Q: The target is an HTH merR-type domain-containing protein from Cyanophyceae, with this sequence: MLQVGEVSRKLGLNPQTLYFYERIGLIPSPLRTEAGYRLFSQEDVDRLAFITQTKAMGLSLDDIREILAAKDGKFPACQAVHDSLLKKARMIEETIQQLQILHDELLPLIDHCRQHIECQDCPNSQESCADTDDPRHGFHQSCSAWQGRTEMSSEIKQ

The starting minibinder is: SKEEKEEVFLRVLERAKQKQINEYRRILREGPGSRRAKRRLRQIRKNLRLMEELKAKLLEWFIN

Computed backbone of the complex, before any changes:
């Protein structure tokens, strides 16, 4: 059994952090001496070490609470909550895919615009500005082709 | 059960890892030139490294 000072030194935790973890229920209230000092069992110390290490890795307190609830046999994700989170994650993935599609549609437009700028910046070579994909072979044709830019899709295909 | 505990731990760890990756990409997109941004990128790399290195050890305690 260890007191606050010993636990604080062993784990590198501020005693105020230990009090906070108790207050929000991440650890059970420890036993106390007759004088009222907290006593932490080895199980308490191991739990605090887990909390400390997961926090240092960048997990949020909500993440840590969810993990510890499962360890305590309190699986907070009933099937309905789990299914809701899974649906949310899939919606986010669909949004990411839409943004990627939009990004990929912008790249040819950017390149076409750049070619248009390069044509205007070619003072000595009018033939070199011609769009080789245009059968009419005119630099004015290259400039007008930009007007037909690809329509962007806002819908995700499954 | 131990399988249910393992599933929760791995899911939460992966979610936290993805949050770190997303923040890393956001900082790179906004321009990582400031001292504060560079420090945060270094911290994220450390967090991701620790997640990989400590995963098995933390899982072992968590299941048992």
């Amino acid at each position: 059994m260890l007191q606050v000072g010993e636990v604080s030194r062993k784990l590198g935790l501020n005693p105020q952090t230990l009090y906070f973890y108790e207050r929000i229920g991440l650890i059970p209230s420890p036993l106390r001496t007759e004088a009222g000092y907290r006593l932490f069992s080895q199980e308490d110390v191991d739990r605090l070490a887990f909390i400390t290490q997961t926090k240092a890795m960048g997990l949020s307190l909500d993440d840590i609470r969810e993990i510890l609830a499962a360890k305590d046999g309190k699986f907070p994700a009933c099937q309905a909550v789990h299914d809701s989170l899974l649906k949310k994650a899939r919606m986010i993935e669909e949004t990411i895919q839409q943004l990627q599609i939009l990004h990929d549609e912008l790249l040819p437009l950017i390149d076409h615009c750049r070619q248009h700028i390069e044509c205007q910046d070619c003072p000595n070579s009018q033939e070199s500005c011609a769009d080789t994909d245009d059968p009419r072979h005119g630099f004015h044709q290259s400039c007008s082709a930009w007007q037909g830019r690809t329509e962007m899709s806002s819908e995700i295909k499954q | 059960s131990k399988e249910e505990k393992e599933e929760v731990f791995l899911r939460v760890l992966e979610r936290a890892k993805q949050k770190q990756i997303n923040e890393y990409r956001r900082i790179l997109r906004e321009g990582p030139g400031s001292r504060r941004a560079k420090r945060r990128l270094r911290q994220i790399r450390k967090n991701l490294r620790l997640m990989e290195e400590l995963k098995a050890k933390l899982l072992e305690w968590f299941i048992n």

A: None of the binders here has been made or tested, so every structure and binding effect is a prediction.

Q: Taking the start as our template, is it correct to say that its Leu13Ser variant is predicted to bind better?

A: No, it is predicted to do far worse. Leu13, in the binder's first helix, only grazes the target's Met57 and Leu59, yet with serine no reliable bound pose emerges. Such light contact hardly explains the loss, so leucine may also support the binder's own fold.

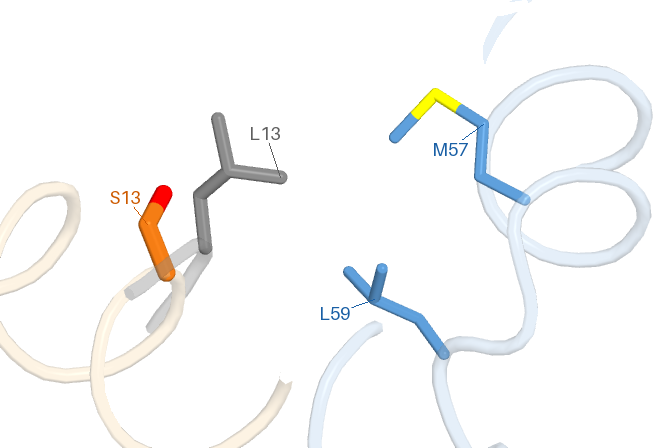
Leu13Ser beside the target's Met57 and Leu59, with the old side chain gray, the new one orange and target residues blue. Throughout, dashed lines are the polar contacts of just the one model drawn; only those that persist from model to model count as bonds in the text.

Q: Is Ala16Gly, in the same helix, tolerated without loss of predicted affinity?

A: No, a large loss is expected. Ala16 rests against the target's Leu59, whereas the glycine variant cannot be placed with confidence. Glycine removes the methyl group and loosens the backbone, which probably costs both packing and helix stability.

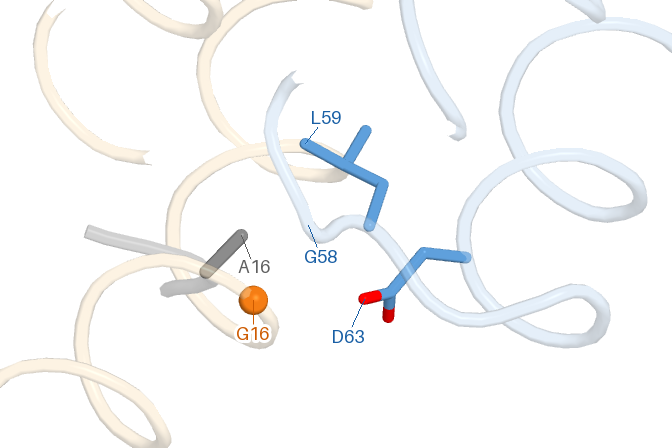
Ala16Gly with the target's Gly58, Leu59 and Asp63.

Q: Would Leu58Ile hurt the binder's modelled grip?

A: Yes, it is predicted to weaken it greatly. Leu58, in the binder's second helix, lies against the target's Phe50, Gln53 and Met57, and with isoleucine the pose becomes uncertain. Isoleucine is the same size but branches nearer the backbone, so shape seems to matter here.

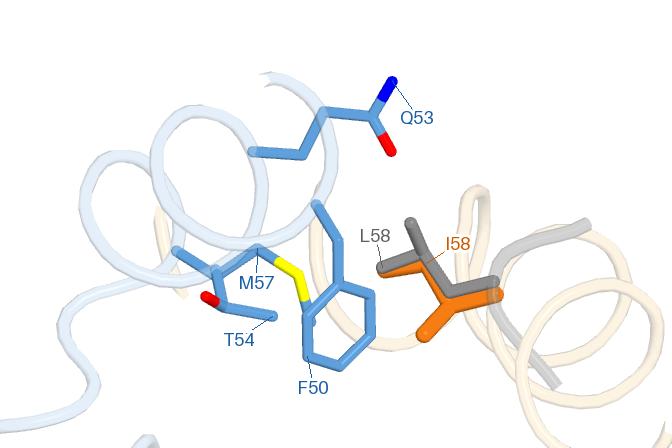
Leu58Ile with the target's Phe50, Gln53, Thr54 and Met57.

Q: Is predicted binding preserved, improved or reduced following Asn47Phe?

A: Reduced. Asn47, in the second helix, touches the target's Met57, and the variant has no dependable pose. Phenylalanine often pairs well with methionine, but a rigid ring may be too bulky for this spot.

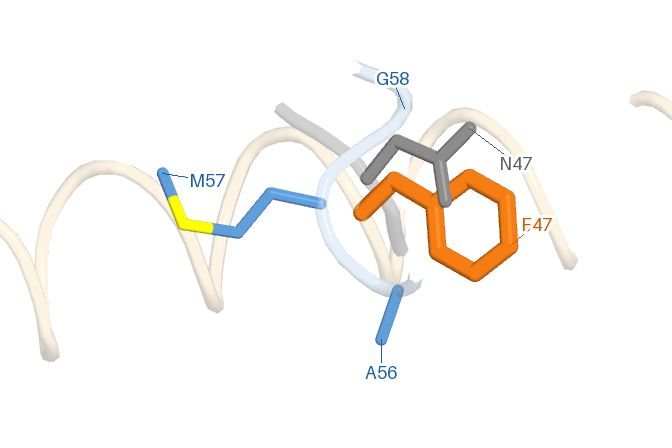
Asn47Phe near the target's Ala56, Met57 and Gly58.

Q: What would you anticipate from Phe9Trp?

A: A steep decline in predicted binding. Phe9 reaches from the first helix to the target's hydrophobic Phe50 and Ile67. Tryptophan yields no convincing complex, suggesting that a space suited to one ring cannot take the larger indole.

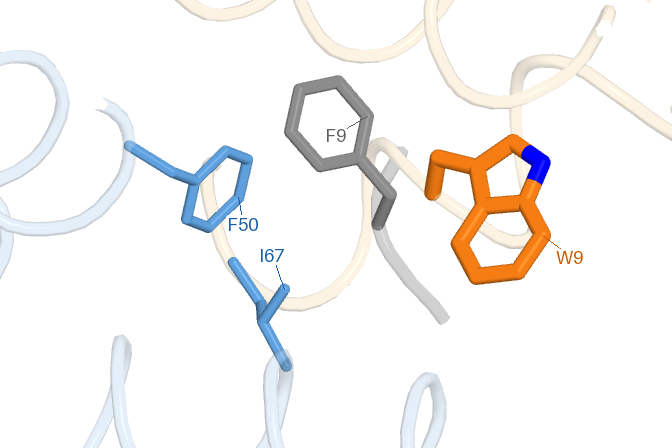
Phe9Trp beside the target's Phe50 and Ile67.

Q: Is it correct to say that Glu4Ala outperforms the template in computed binding?

A: Yes, it does, and it becomes the template. Glu4, early in the first helix, lies against the target's Phe75, while Ala4 just brushes the target's Gln79, His82 and Asp83. Those faint contacts do not account for the gain. Removing a charge beside an aromatic ring may help, as may alanine's preference for helices.

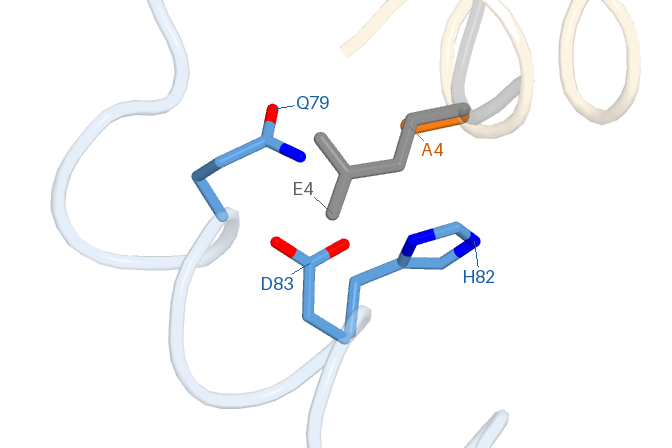
Glu4Ala with the target's Gln79, His82 and Asp83.

Q: Does this template tolerate Ala16Ser?

A: Yes, and predicted affinity even improves, so the mutation is carried forward. Serine keeps alanine's contact with the target's Leu59. Elsewhere, the binder's Gln20 gains a hydrogen bond to the backbone of the target's Met57, and the binder's Leu50 and Leu54 meet the target's Ala56 and Gln53, respectively. Serine may subtly reseat the helices while retaining the small side chain that glycine lacks.

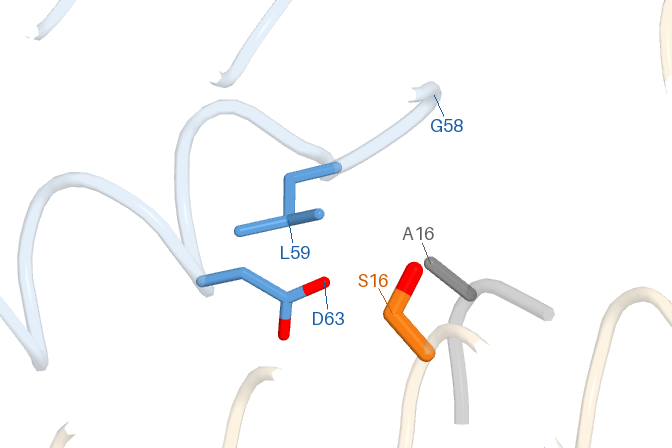
Ala16Ser with the target's Gly58, Leu59 and Asp63.

Q: Would Asn47Gln hurt the binder's grip?

A: No, predicted binding holds steady, and the template keeps Asn47. Glutamine still touches the target's Met57 and also reaches its Gly58, while the binder's Leu13 settles against the target's Leu59. The added contacts bring no clear benefit, though a flexible amide appears to fit better than phenylalanine's ring.

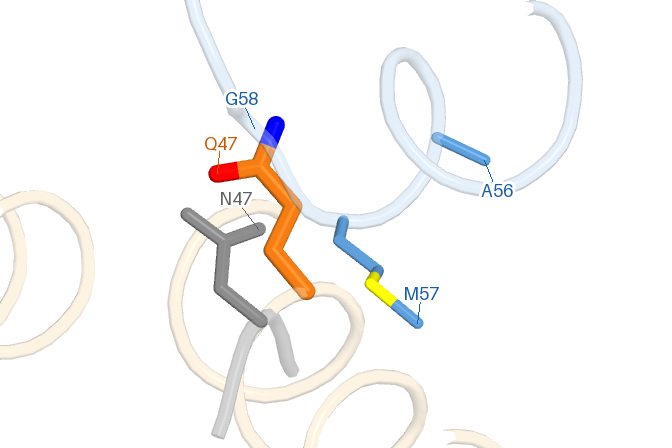
Asn47Gln near the target's Ala56, Met57 and Gly58.

Q: Is modelled binding preserved, improved or reduced by Trp61Ile?

A: Sharply reduced. Trp61, near the end of the second helix, contacts the target's Asp46, Arg47, Phe50 and Lys71, and makes a backbone hydrogen bond to that lysine. With isoleucine there is no trustworthy pose. A compact, branched side chain probably cannot cover the same surface, hydrophobic though it is.

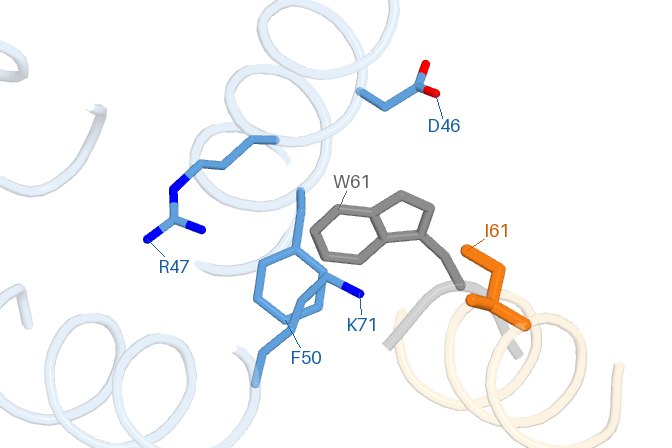
Trp61Ile among the target's Asp46, Arg47, Phe50 and Lys71.

Q: And what would you anticipate from Trp61Asn?

A: A large decline in predicted binding, with no well-defined complex. Asparagine can form hydrogen bonds, but it is likely too small and polar to replace the ring against the target's Phe50 and the long side chains of its Arg47 and Lys71.

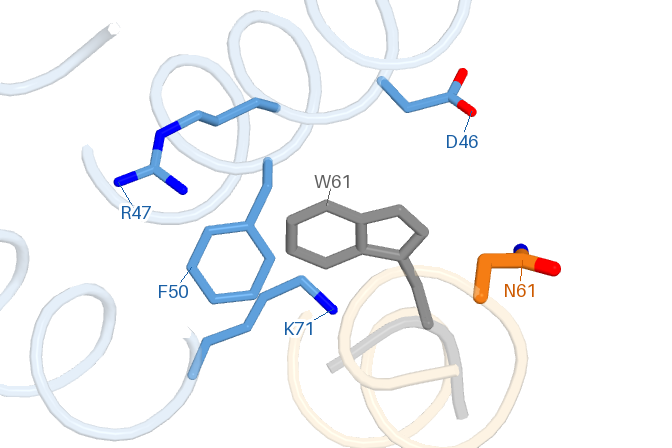
Trp61Asn among the target's Asp46, Arg47, Phe50 and Lys71.

Q: Is it fair to say that Ala4Val outperforms the template?

A: No, the two are on par in predicted binding, so Ala4 stays. In the current template's model, Ala4 sits against the target's Phe75, and valine does the same. The extra methyl groups find no new partner.

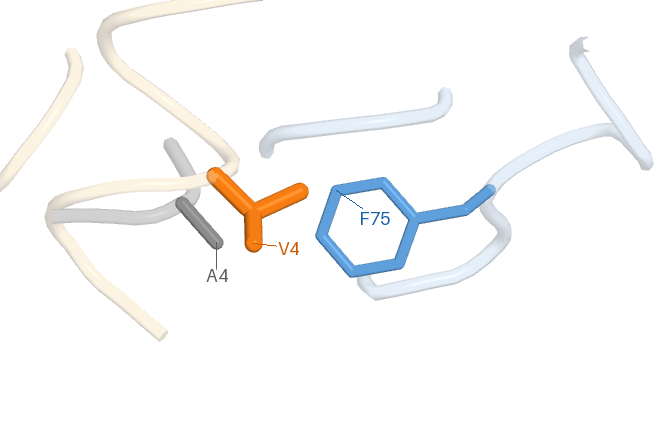
Ala4Val beside the target's Phe75.

Q: Is Arg11Leu tolerated without loss of affinity?

A: Yes, predicted affinity is about unchanged, and the template keeps Arg11. This first-helix arginine forms a salt bridge with the target's Glu66. Leucine instead meets the target's Val81 and Ser84, while the binder's Glu7 gains a salt bridge with the target's Lys88. The new interactions may offset the lost one.

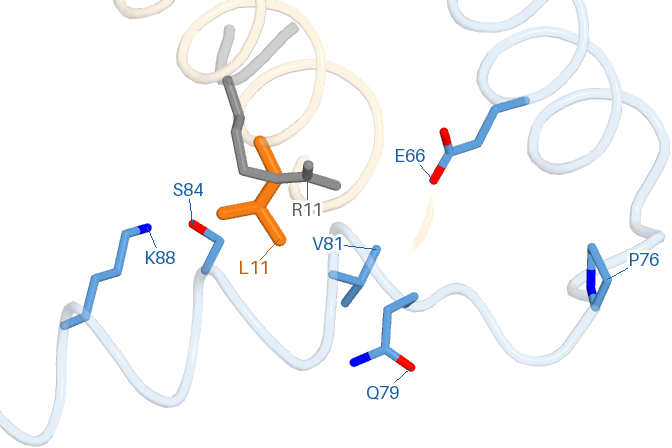
Arg11Leu with the target's Glu66, Val81, Ser84 and Lys88.

Q: Would Gln20Gly hurt the binder's hold on the target?

A: Yes, binding is expected to weaken severely. Gln20, in the first helix, hydrogen bonds to the backbone of the target's Met57, and the variant has no reliable pose. Glycine removes the side chain and can also destabilize the helix, so either effect could be responsible.

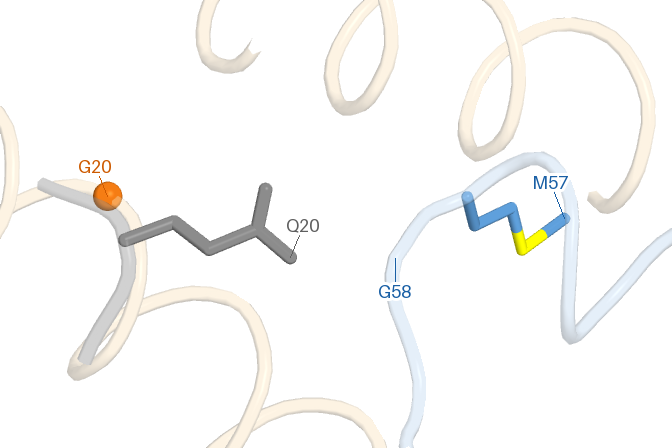
Gln20Gly beside the target's Met57 and Gly58.

Q: Following Leu58Tyr, is computed binding preserved, improved or reduced?

A: Reduced. Tyrosine keeps contact with the target's Phe50 and Gln53 and hydrogen bonds to the latter, but leaves the target's Met57. The binder's Lys5 gains a hydrogen bond to the target's Lys71 backbone, and binder residues Val8 and Leu13 meet the target's Glu66 and Leu59, respectively.

However, the binder's Leu50 parts from the target's Ala56, and the binder's Phe62 loses both its contact with the target's Phe50 and its backbone hydrogen bond to the target's Lys71. The ring may displace the second helix, which again points to a preference for leucine's shape.

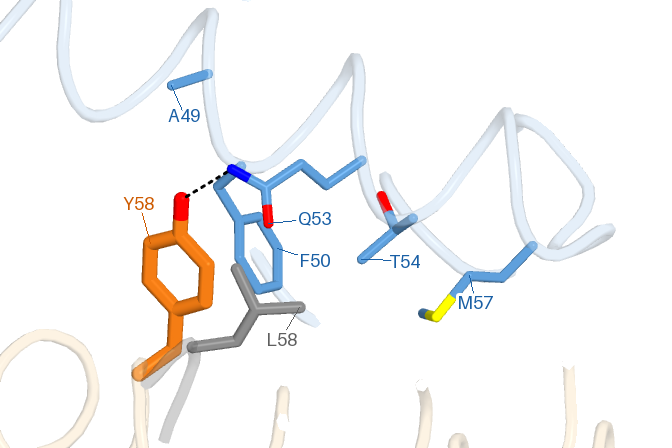
Leu58Tyr with the target's Phe50, Gln53 and Met57.

Q: What outcome would you anticipate for Phe62Val?

A: A large improvement in predicted binding, making this variant the template. Phe62, late in the second helix, contacts the target's Phe50, Ile67, Ala70 and Lys71, with a backbone hydrogen bond to that lysine. Valine keeps only Phe50 and Ile67.

Meanwhile, the binder's Lys5 gains a hydrogen bond to the target's Lys71 backbone, and binder residues Val8 and Trp61 reach the target's Glu66 and Leu68, respectively. The binder's Leu50 and Leu54 release the target's Ala56 and Gln53. The smaller side chain may let its neighbors settle more comfortably, despite touching less itself.

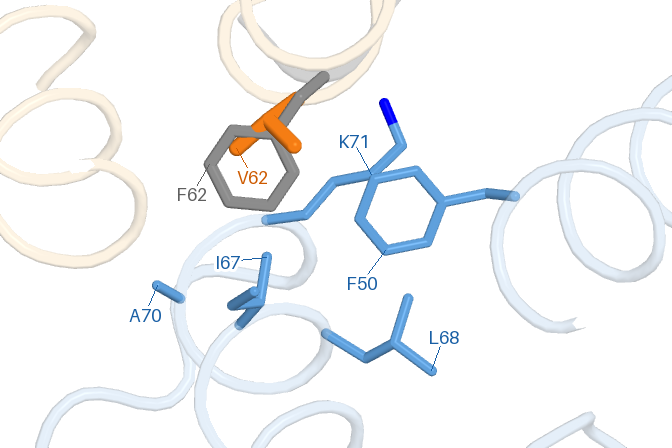
Phe62Val among the target's Phe50, Ile67, Leu68, Ala70 and Lys71.

Q: Is it correct to say that Ala4Leu outperforms this template?

A: No, modelled binding is on par, and alanine remains. Leucine rests on the target's Phe75 just as alanine does. As with valine, extra hydrophobic bulk seems to add little here.

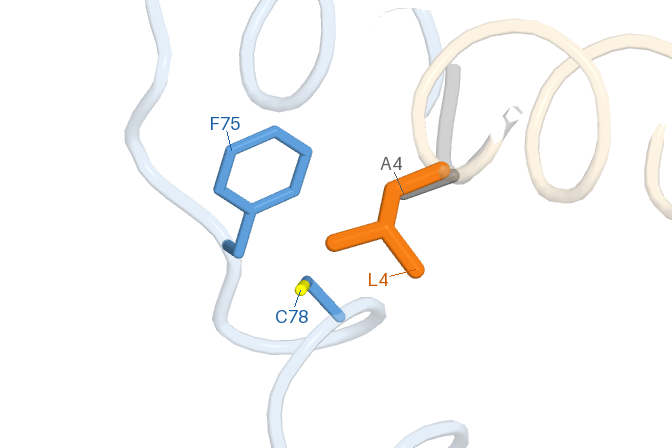
Ala4Leu near the target's Phe75 and Cys78.

Q: Is Trp61Phe tolerated?

A: Yes, with predicted affinity essentially unchanged, though the template retains Trp61. Phenylalanine gives up the target's Leu68 but keeps its Asp46, Arg47, Phe50 and Lys71, along with the backbone hydrogen bond. A flat aromatic face appears to be what counts.

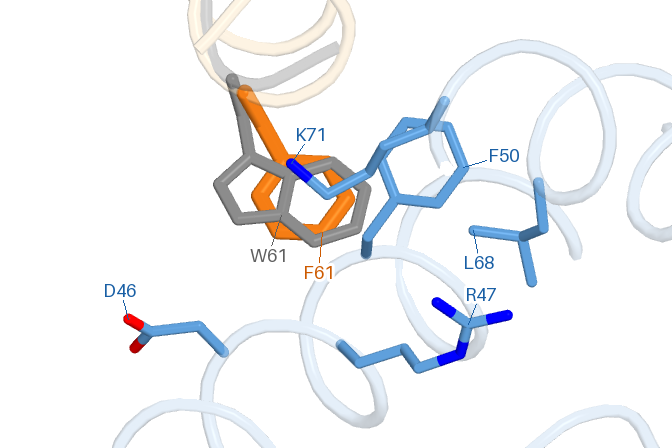
Trp61Phe among the target's Asp46, Arg47, Phe50, Leu68 and Lys71.

Q: Would Trp61Gln hurt the binder's grip?

A: Yes, it is predicted to weaken it drastically. Tryptophan spans the target's surface from Asp46 and Arg47 across to Leu68 and Lys71, while glutamine gives no credible pose. Its greater reach than asparagine apparently cannot make up for the missing ring.

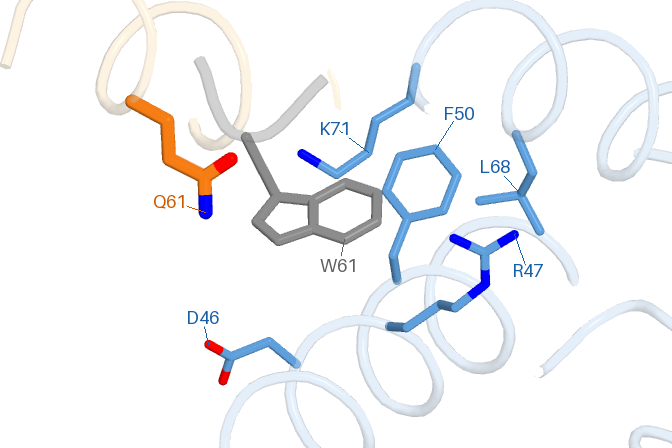
Trp61Gln among the target's Asp46, Arg47, Phe50, Leu68 and Lys71.

Q: Which design ranks best overall?

A: The one carrying Glu4Ala, Ala16Ser and Phe62Val. It is predicted to bind far better than the start, and its interface is modelled with confidence. Its sequence is: SKEAKEEVFLRVLERSKQKQINEYRRILREGPGSRRAKRRLRQIRKNLRLMEELKAKLLEWVIN

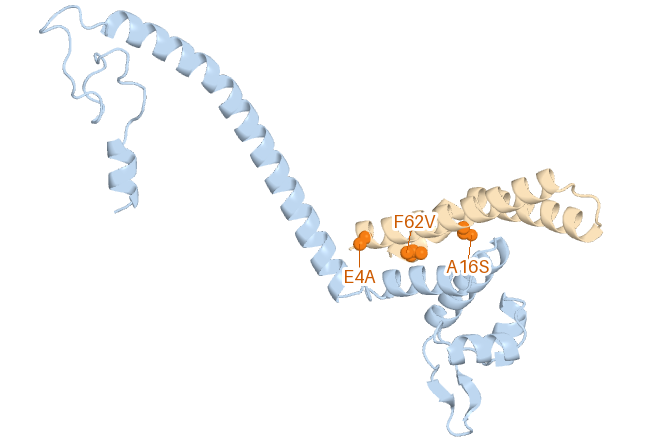
The final complex, with the target pale blue, the binder pale orange and side chains that differ from the start as orange spheres.

Q: What does this target want from a binder?

A: The predictions favor closely fitted hydrophobic side chains around the target's Phe50, Met57 and Ile67. On the binder, that means phenylalanine at 9, leucine at 58, tryptophan or phenylalanine at 61, and valine over phenylalanine at 62. Near the target's Leu59, they favor leucine at binder position 13 and serine at 16.

Polar contacts border this patch. The binder's Gln20 and Lys5 hydrogen bond to the target's backbone at Met57 and Lys71, and the binder's Arg15 pairs with the target's Asp63 and Glu66. Other binder positions allow more freedom: 4 takes alanine, valine or leucine, 11 takes arginine or leucine, and 47 takes either amide.

The predictions argue against glutamate at 4, serine at 13, glycine at 16 or 20, bulkier aromatic side chains at 9, 47 or 58, isoleucine at 58, and losing the aromatic ring at 61.